# Designing a minibinder for a RimI-like acetylase

The target is the ribosomal protein S18 acetylase RimI-like enzyme from Bacillaceae.

Target sequence: MRIVRYAQIDDLESLVQIDCQVIGNENRHGHIKEAILEKRCLVVRERETTAGFLIFNNHFFGNTFVSLIIVSPEERRKGNASLLLKHVEEISPSDKIFSSTNQSNRNMQKTFQVNGYSQSGKIENLDPGDPEIVYYKPRR

Starting binder sequence: NDDEDEKELREAAEEYIRALRAEKAAPKDDEKAKKKADKAADKAEDKFDEAYMKKYGRYPGFDDKVAVFEKYGGKLSDL

A model of the two together, with the target as the first chain:
Amino acid sequence: MRIVRYAQIDDLESLVQIDCQVIGNENRHGHIKEAILEKRCLVVRERETTAGFLIFNNHFFGNTFVSLIIVSPEERRKGNASLLLKHVEEISPSDKIFSSTNQSNRNMQKTFQVNGYSQSGKIENLDPGDPEIVYYKPRR
Amino acid sequence: NDDEDEKELREAAEEYIRALRAEKAAPKDDEKAKKKADKAADKAEDKFDEAYMKKYGRYPGFDDKVAVFEKYGGKLSDL
């Protein structure tokens, strides 16, 4: 049984380790800590295992924006990203939820689509040759 | 046609189940074997997702994958 809750400061080192497994460094340590302290970070767990996390804000034209979803490599393909997205949709104060991913990240695009998100635009030139695809979902 | 789409989905599901089982069986202290098994599982997942899309017009969520696995010799724990 997997549950999603707000991350707490005791979760920080577990989340940093998961992020390091994905990006190869701990450069986001401060960013993750700030998100936890500001209640902008959700964690998904099964028993004592931390499986992944999501960082969001509520400042995308007044709407919730999901800026980071990270799942532990050992916990992939188990629906964790979808559980995190469902939870942020439940707690969001806005009528719309936005997020984005690079065009090359086919798996995250499929995850957005499965969760009812639609493409809402594309941002060129952040990563040459790999544009950022914006997704959105109406909360109702 | 529906029979061909179902055959493709079955074959993709069976391949994906086998790839997931092989990934779990890979020696944990052999990074080359783990990477190879992970890439094979990713490829099998892509084939499965596309076969599912072809048959149902949408990508499968986790519960959809479980349902198809149970039909074709897999189980929740394979995922």
């Amino acid at each position: 049984m997997r549950i999603v809750r707000y991350a707490q400061i005791d979760d920080l080192e577990s989340l940093v380790q998961i992020d390091c497994q994905v990006i190869g460094n701990e450069n986001r340590h401060g960013h993750i800590k700030e998100a936890i302290l500001e209640k902008r970070c959700l964690v998904v767990r099964e028993r004592e295992t931390t499986a992944g996390f999501l960082i969001f804000n509520n400042h995308f034209f007044g709407n919730t924006f999901v800026s980071l979803i990270i799942v532990s490599p050992e916990e992939r393909r188990k629906g964790n990203a979808s559980l995190l997205l469902k939870h942020v949709e439940e707690i969001s104060p806005s009528d719309k939820i936005f997020s984005s991913t690079n065009q090359s990240n086919r798996n995250m695009q499929k995850t957005f689509q499965v969760n009812g998100y639609s493409q809402s635009g594309k941002i060129e030139n952040l990563d040459p040759g790999d544009p950022e695809i914006v997704y959105y979902k109406p909360r109702r | 046609n529906d029979d061909e789409d179902e055959k493709e989905l079955r074959e993709a599901a069976e391949e994906y189940i086998r790839a997931l089982r092989a990934e779990k069986a890979a020696p944990k202290d052999d990074e080359k074997a783990k990477k190879k098994a992970d890439k094979a599982a990713d490829k099998a997942e892509d084939k499965f997702d596309e076969a599912y899309m072809k048959k149902y017009g949408r990508y499968p969520g986790f519960d959809d994958k479980v349902a198809v696995f149970e039909k074709y010799g897999g189980k929740l724990s394979d995922l």

All structures and outcomes here are computed rather than measured, with each replacement judged by how a structure prediction model rates the interface.

## Round 1: P60->G

What happens when the binder's loop proline P60 becomes glycine? The result is a predicted gain, and this design becomes the parent, the best so far and the basis for further replacements. Both residues only graze the target's V114, so contacts do not explain the gain. Glycine may let the loop adopt a shape that proline's ring restricts.

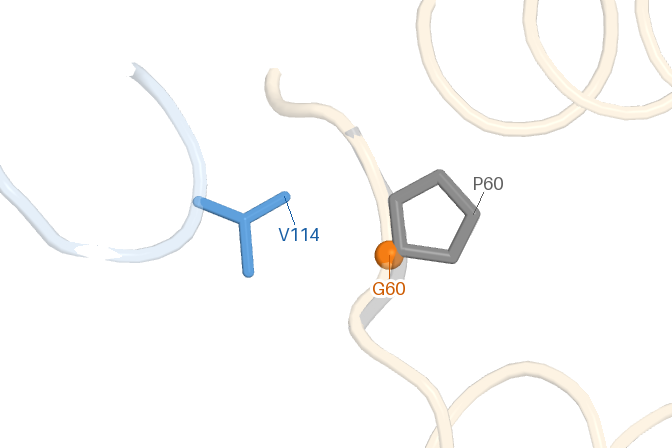
P60->G near the target's V114, with the old side chain gray, the new one orange and target residues blue. These views use one predicted model apiece and draw its polar contacts as dashes; a bond that most other predictions lack is treated as absent in the text.

## Round 2: D38->I and Y59->D

How does the binder fare with isoleucine at 38 in helix 2 and aspartate at loop position 59? It suffers a large predicted loss, and the parent stays. In the parent, D38 forms salt bridges with the target's R76 and R77, while Y59 rests against the target's K110 and Q113. The variant cannot be placed reliably on the target, so its contacts are unknown, and either replacement could be responsible.

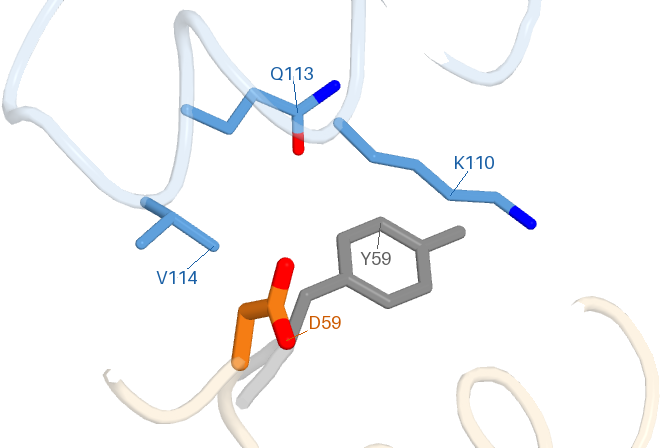
Y59->D, with the variant laid onto the parent's pose beside the target's K110, Q113 and V114.

## Round 3: Y16->F and D38->S

What about pairing Y16->F in helix 1 with D38->S in helix 2? Together they bring a predicted gain, and both are carried forward. F16 lies against the target's R77, as the tyrosine did. S38 trades the salt bridges to the target's R76 and R77 for a hydrogen bond to R76, and the binder's D46 picks up a salt bridge with the target's R106. Neither replacement can be credited alone, but position 38 apparently does not need a charge.

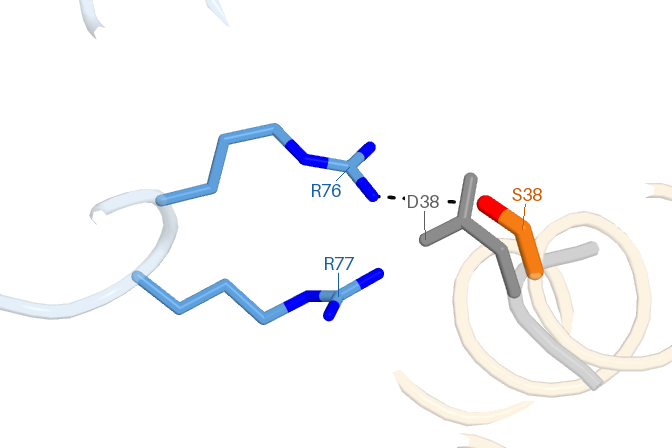
D38->S beside the target's R76 and R77.

## Round 4: G61->I

What does isoleucine do in place of the binder's loop residue G61? It causes a large predicted loss and is dropped. G61 only brushes the target's V114, and the variant has no dependable modelled placement. A bulky, branched side chain may crowd this spot or prevent a backbone turn that glycine allows.

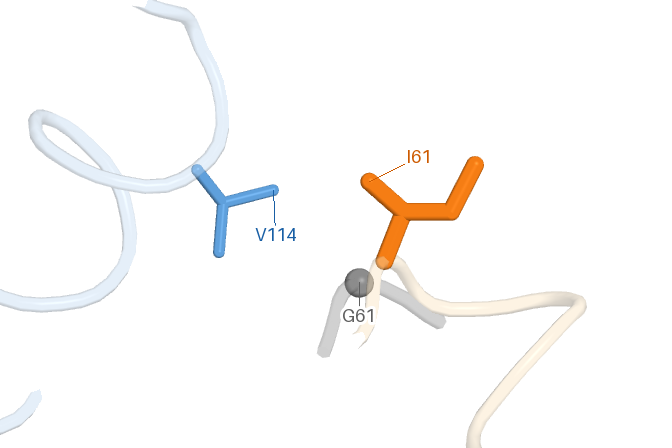
G61->I near the target's V114.

## Round 5: E23->N and E50->Y

Suppose E23 in helix 1 becomes asparagine and E50 in helix 2 becomes tyrosine: what follows? The predicted loss is large, so both glutamates stay. In the parent, E23 forms a salt bridge with the target's R77, and E50 does so with its R106 and K110. Neither new residue holds a consistent contact, and the binder's D46 also loses its bridge to R106. Lost charge pairing is the likely cause, though the two effects cannot be separated.

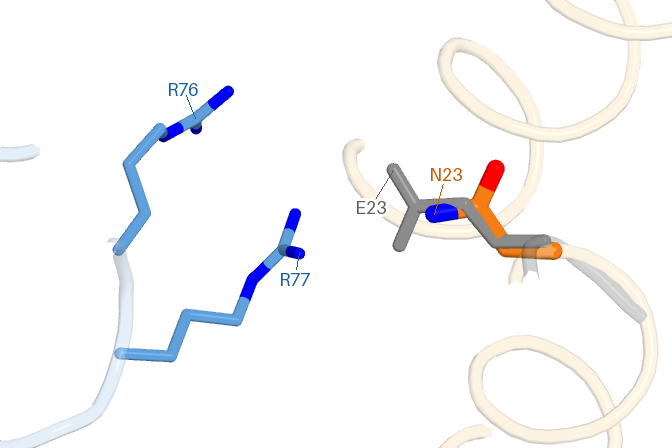
E23->N with the target's R76 and R77.

## Round 6: F16->D

How does aspartate compare with phenylalanine at position 16 of helix 1? It gives a large predicted loss, and F16 remains. The ring sits against the target's R77, whereas D16 makes no lasting contact. An acid might seem a natural partner for arginine, but this position seems to call for a broad surface that the arginine can lie against.

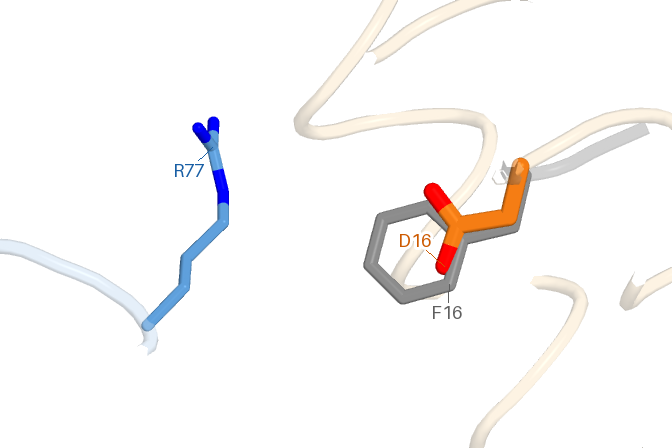
F16->D near the target's R77.

## Round 7: E45->L

What comes of putting leucine in place of E45 in helix 2? A predicted loss follows, leaving the parent unchanged. E45 both presses against the target's R77 and forms a salt bridge with it. Leucine preserves only the packing, which suggests that the charge contributes something of its own.

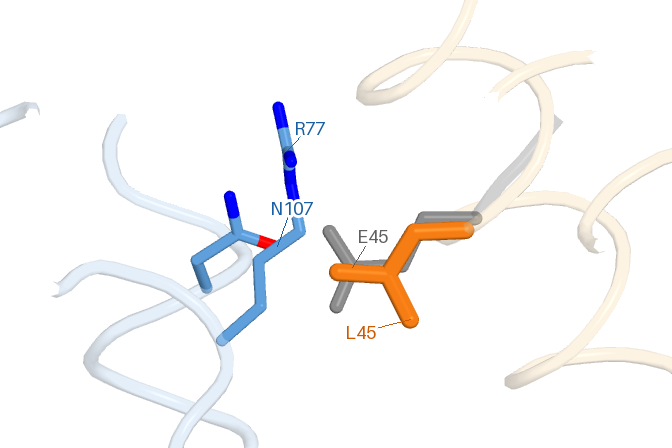
E45->L with the target's R77 and N107.

## Round 8: A26->V

Does swapping the binder's loop residue A26 for valine change anything? The prediction is essentially level, and the parent keeps alanine. Neither residue engages the target consistently, so the extra nonpolar bulk probably has nothing to act on.

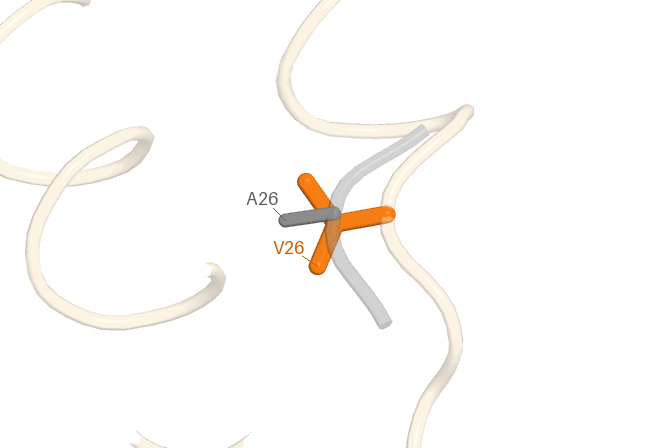
A26->V, with no target residue close enough to be drawn.

## Round 9: L79->F

What if L79, in the loop at the binder's C terminus, becomes phenylalanine? This yields a predicted gain and a new parent. Leucine only skims the target's R76, R77 and K78, while F79 settles against R77. A flat aromatic ring is well suited to arginine's flat, positively charged tip, which may explain the benefit.

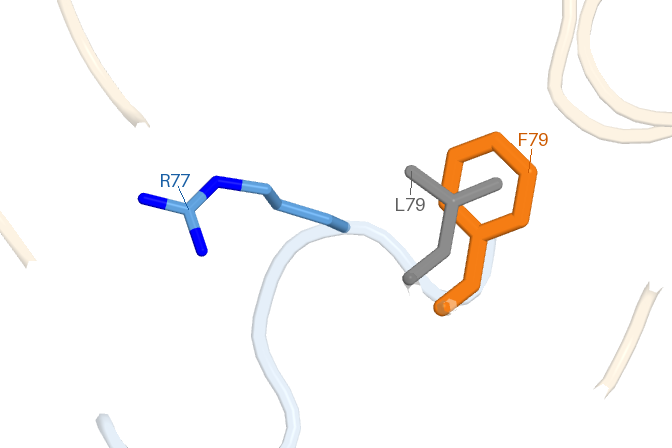
L79->F beside the target's R77.

## Round 10: F62->Y

How does adding a hydroxyl through F62->Y in helix 3 affect the binder? The outcome is a predicted loss, so F62 is retained. Both rings nestle against the target's R77, K78 and G79, and the contacts leave the difference unexplained. One possibility is that the hydroxyl gives up water without finding a good partner.

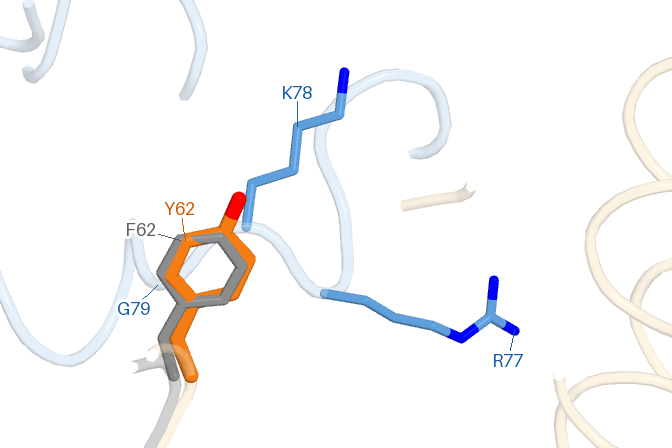
F62->Y with the target's R77, K78 and G79.

## Round 11: D49->Q

What is the effect of glutamine in place of D49 in helix 2? The variant shows a predicted loss and is set aside. Q49 still leans on the target's K110 but lacks the aspartate's salt bridge to it. The binder's F16 and E45 also stop packing against the target's R77, suggesting that this charge pair helps position other parts of the interface.

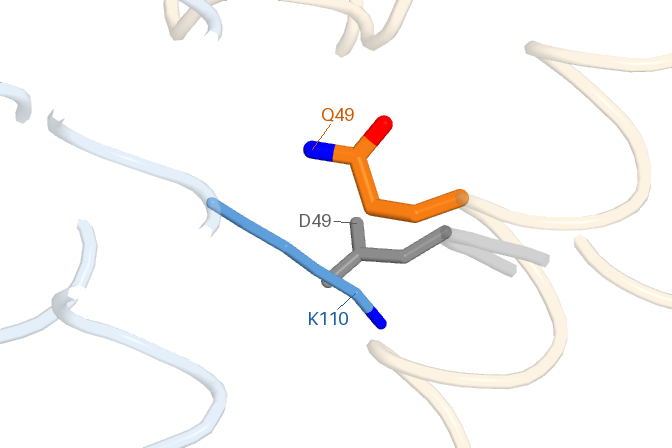
D49->Q beside the target's K110.

## Round 12: F79->Y

How does tyrosine fare in place of the binder's terminal F79? It produces a large predicted loss, and phenylalanine stays. Either ring lies against the target's R77, so the contacts offer no explanation. Since phenylalanine also outperforms leucine here, the position seems to prefer a ring without a polar tip.

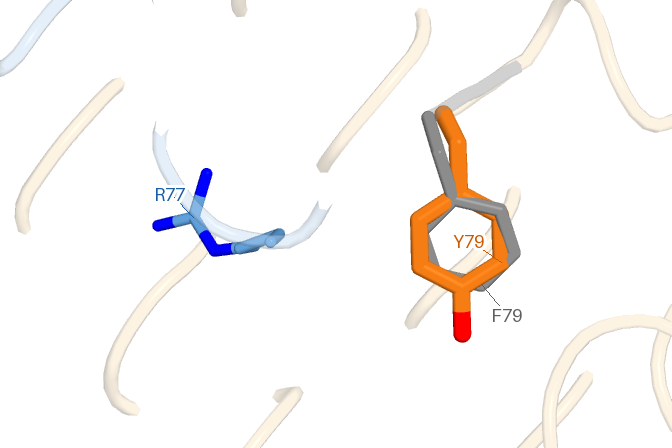
F79->Y beside the target's R77.

## Round 13: G60->Y

What happens when the binder's loop residue G60 becomes tyrosine? A large predicted loss results, and the parent stands. Glycine makes only glancing contact with the target's V114, and the variant's placement is too uncertain to assign contacts. With glycine ahead of both proline and tyrosine, small size or backbone freedom probably matters here.

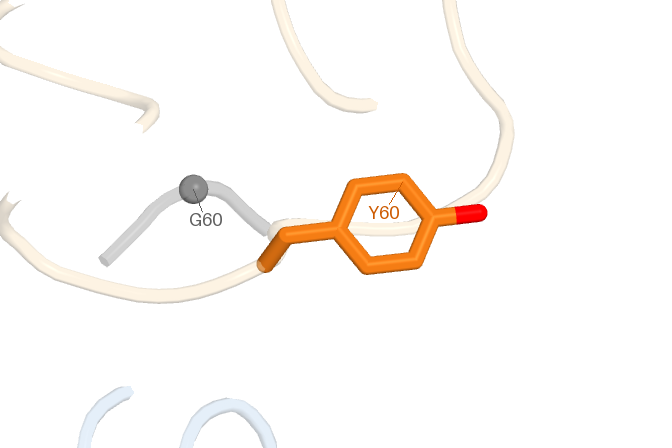
G60->Y, with the variant laid onto the parent's pose and no target residue close enough to be drawn.

## Round 14: S38->R

What does arginine bring to position 38 in helix 2? It brings a predicted loss, so serine is kept. In the parent, S38 makes a hydrogen bond to the target's R76 and a backbone hydrogen bond with its R77. R38 instead puts a positive charge near R76, and the likely repulsion comes on top of losing those bonds.

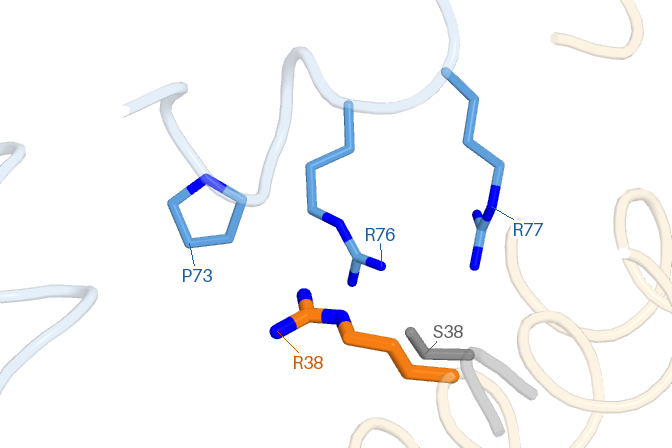
S38->R with the target's P73, R76 and R77.

## Round 15: L20->M

How does methionine compare with L20 in helix 1? There is no clear predicted gain or loss, and leucine remains in the parent. L20 rests against the target's R77, which M20 only grazes. Close packing at this position may therefore be a minor contribution.

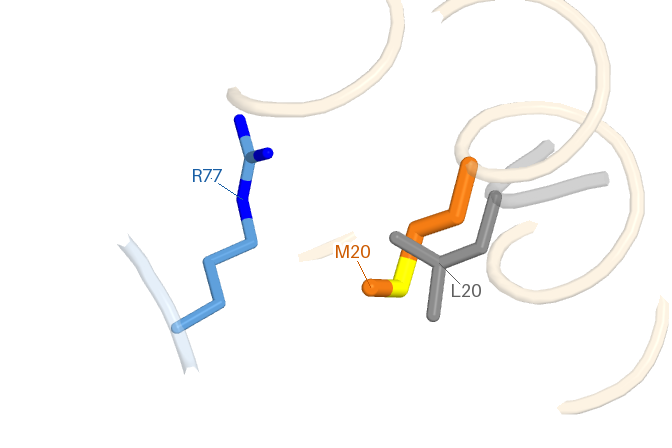
L20->M near the target's R77.

## Round 16: Y59->H

What follows from exchanging the binder's loop residue Y59 for histidine? The design takes a large predicted loss and is not kept. Y59 lies against the target's K110 and Q113. H59 still packs against Q113 and adds a hydrogen bond to it, but loses K110, while the binder's E50 loses its salt bridges to the target's R106 and K110. The larger ring may help hold this whole patch together.

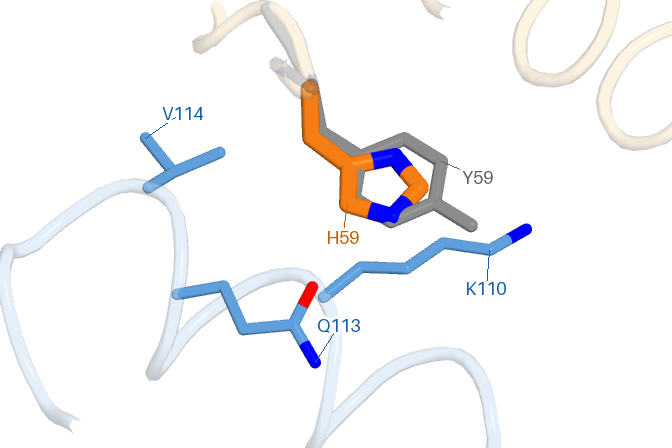
Y59->H with the target's K110, Q113 and V114.

## What this target wants from a binder

The best design combines Y16->F, D38->S, P60->G and L79->F. It shows a large predicted gain over the start, and its interface is modelled with confidence.

Final binder sequence: NDDEDEKELREAAEEFIRALRAEKAAPKDDEKAKKKASKAADKAEDKFDEAYMKKYGRYGGFDDKVAVFEKYGGKLSDF

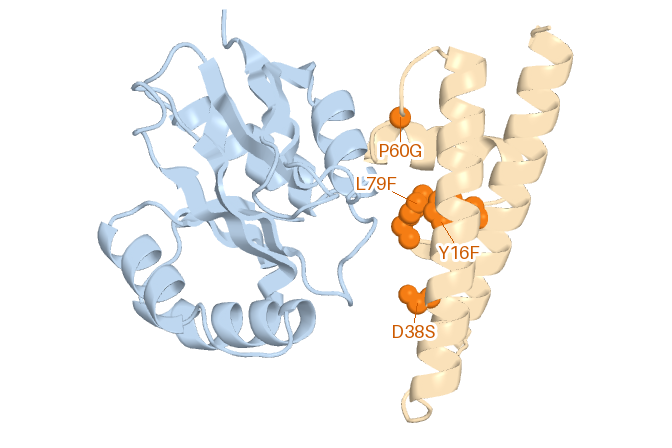
The whole final complex, with the target pale blue, the binder pale orange and side chains that differ from the start as orange spheres.

The predictions favor surrounding the target's loop residue R77 with both nonpolar and acidic side chains. The binder's F16, L20, F62 and F79 supply packing, while E23, D42 and E45 supply salt bridges, with D42 also reaching the target's R76. A small hydrogen-bonding serine suits binder position 38, and position 20 tolerates methionine.

On the target's helical patch, they favor acids beside a tyrosine. The binder's D46, D49 and E50 pair with the target's K110, E50 also pairs with its R106, and Y59 covers its K110 and Q113. Glycine is the best residue tried at binder positions 60 and 61.

In the binder, the predictions argue against neutralizing E45 or D49, replacing E23 and E50 together, adding hydroxyls to F62 or F79, and putting bulk at 60 or 61. They also disfavor aspartate at 16, histidine at 59 and arginine at 38.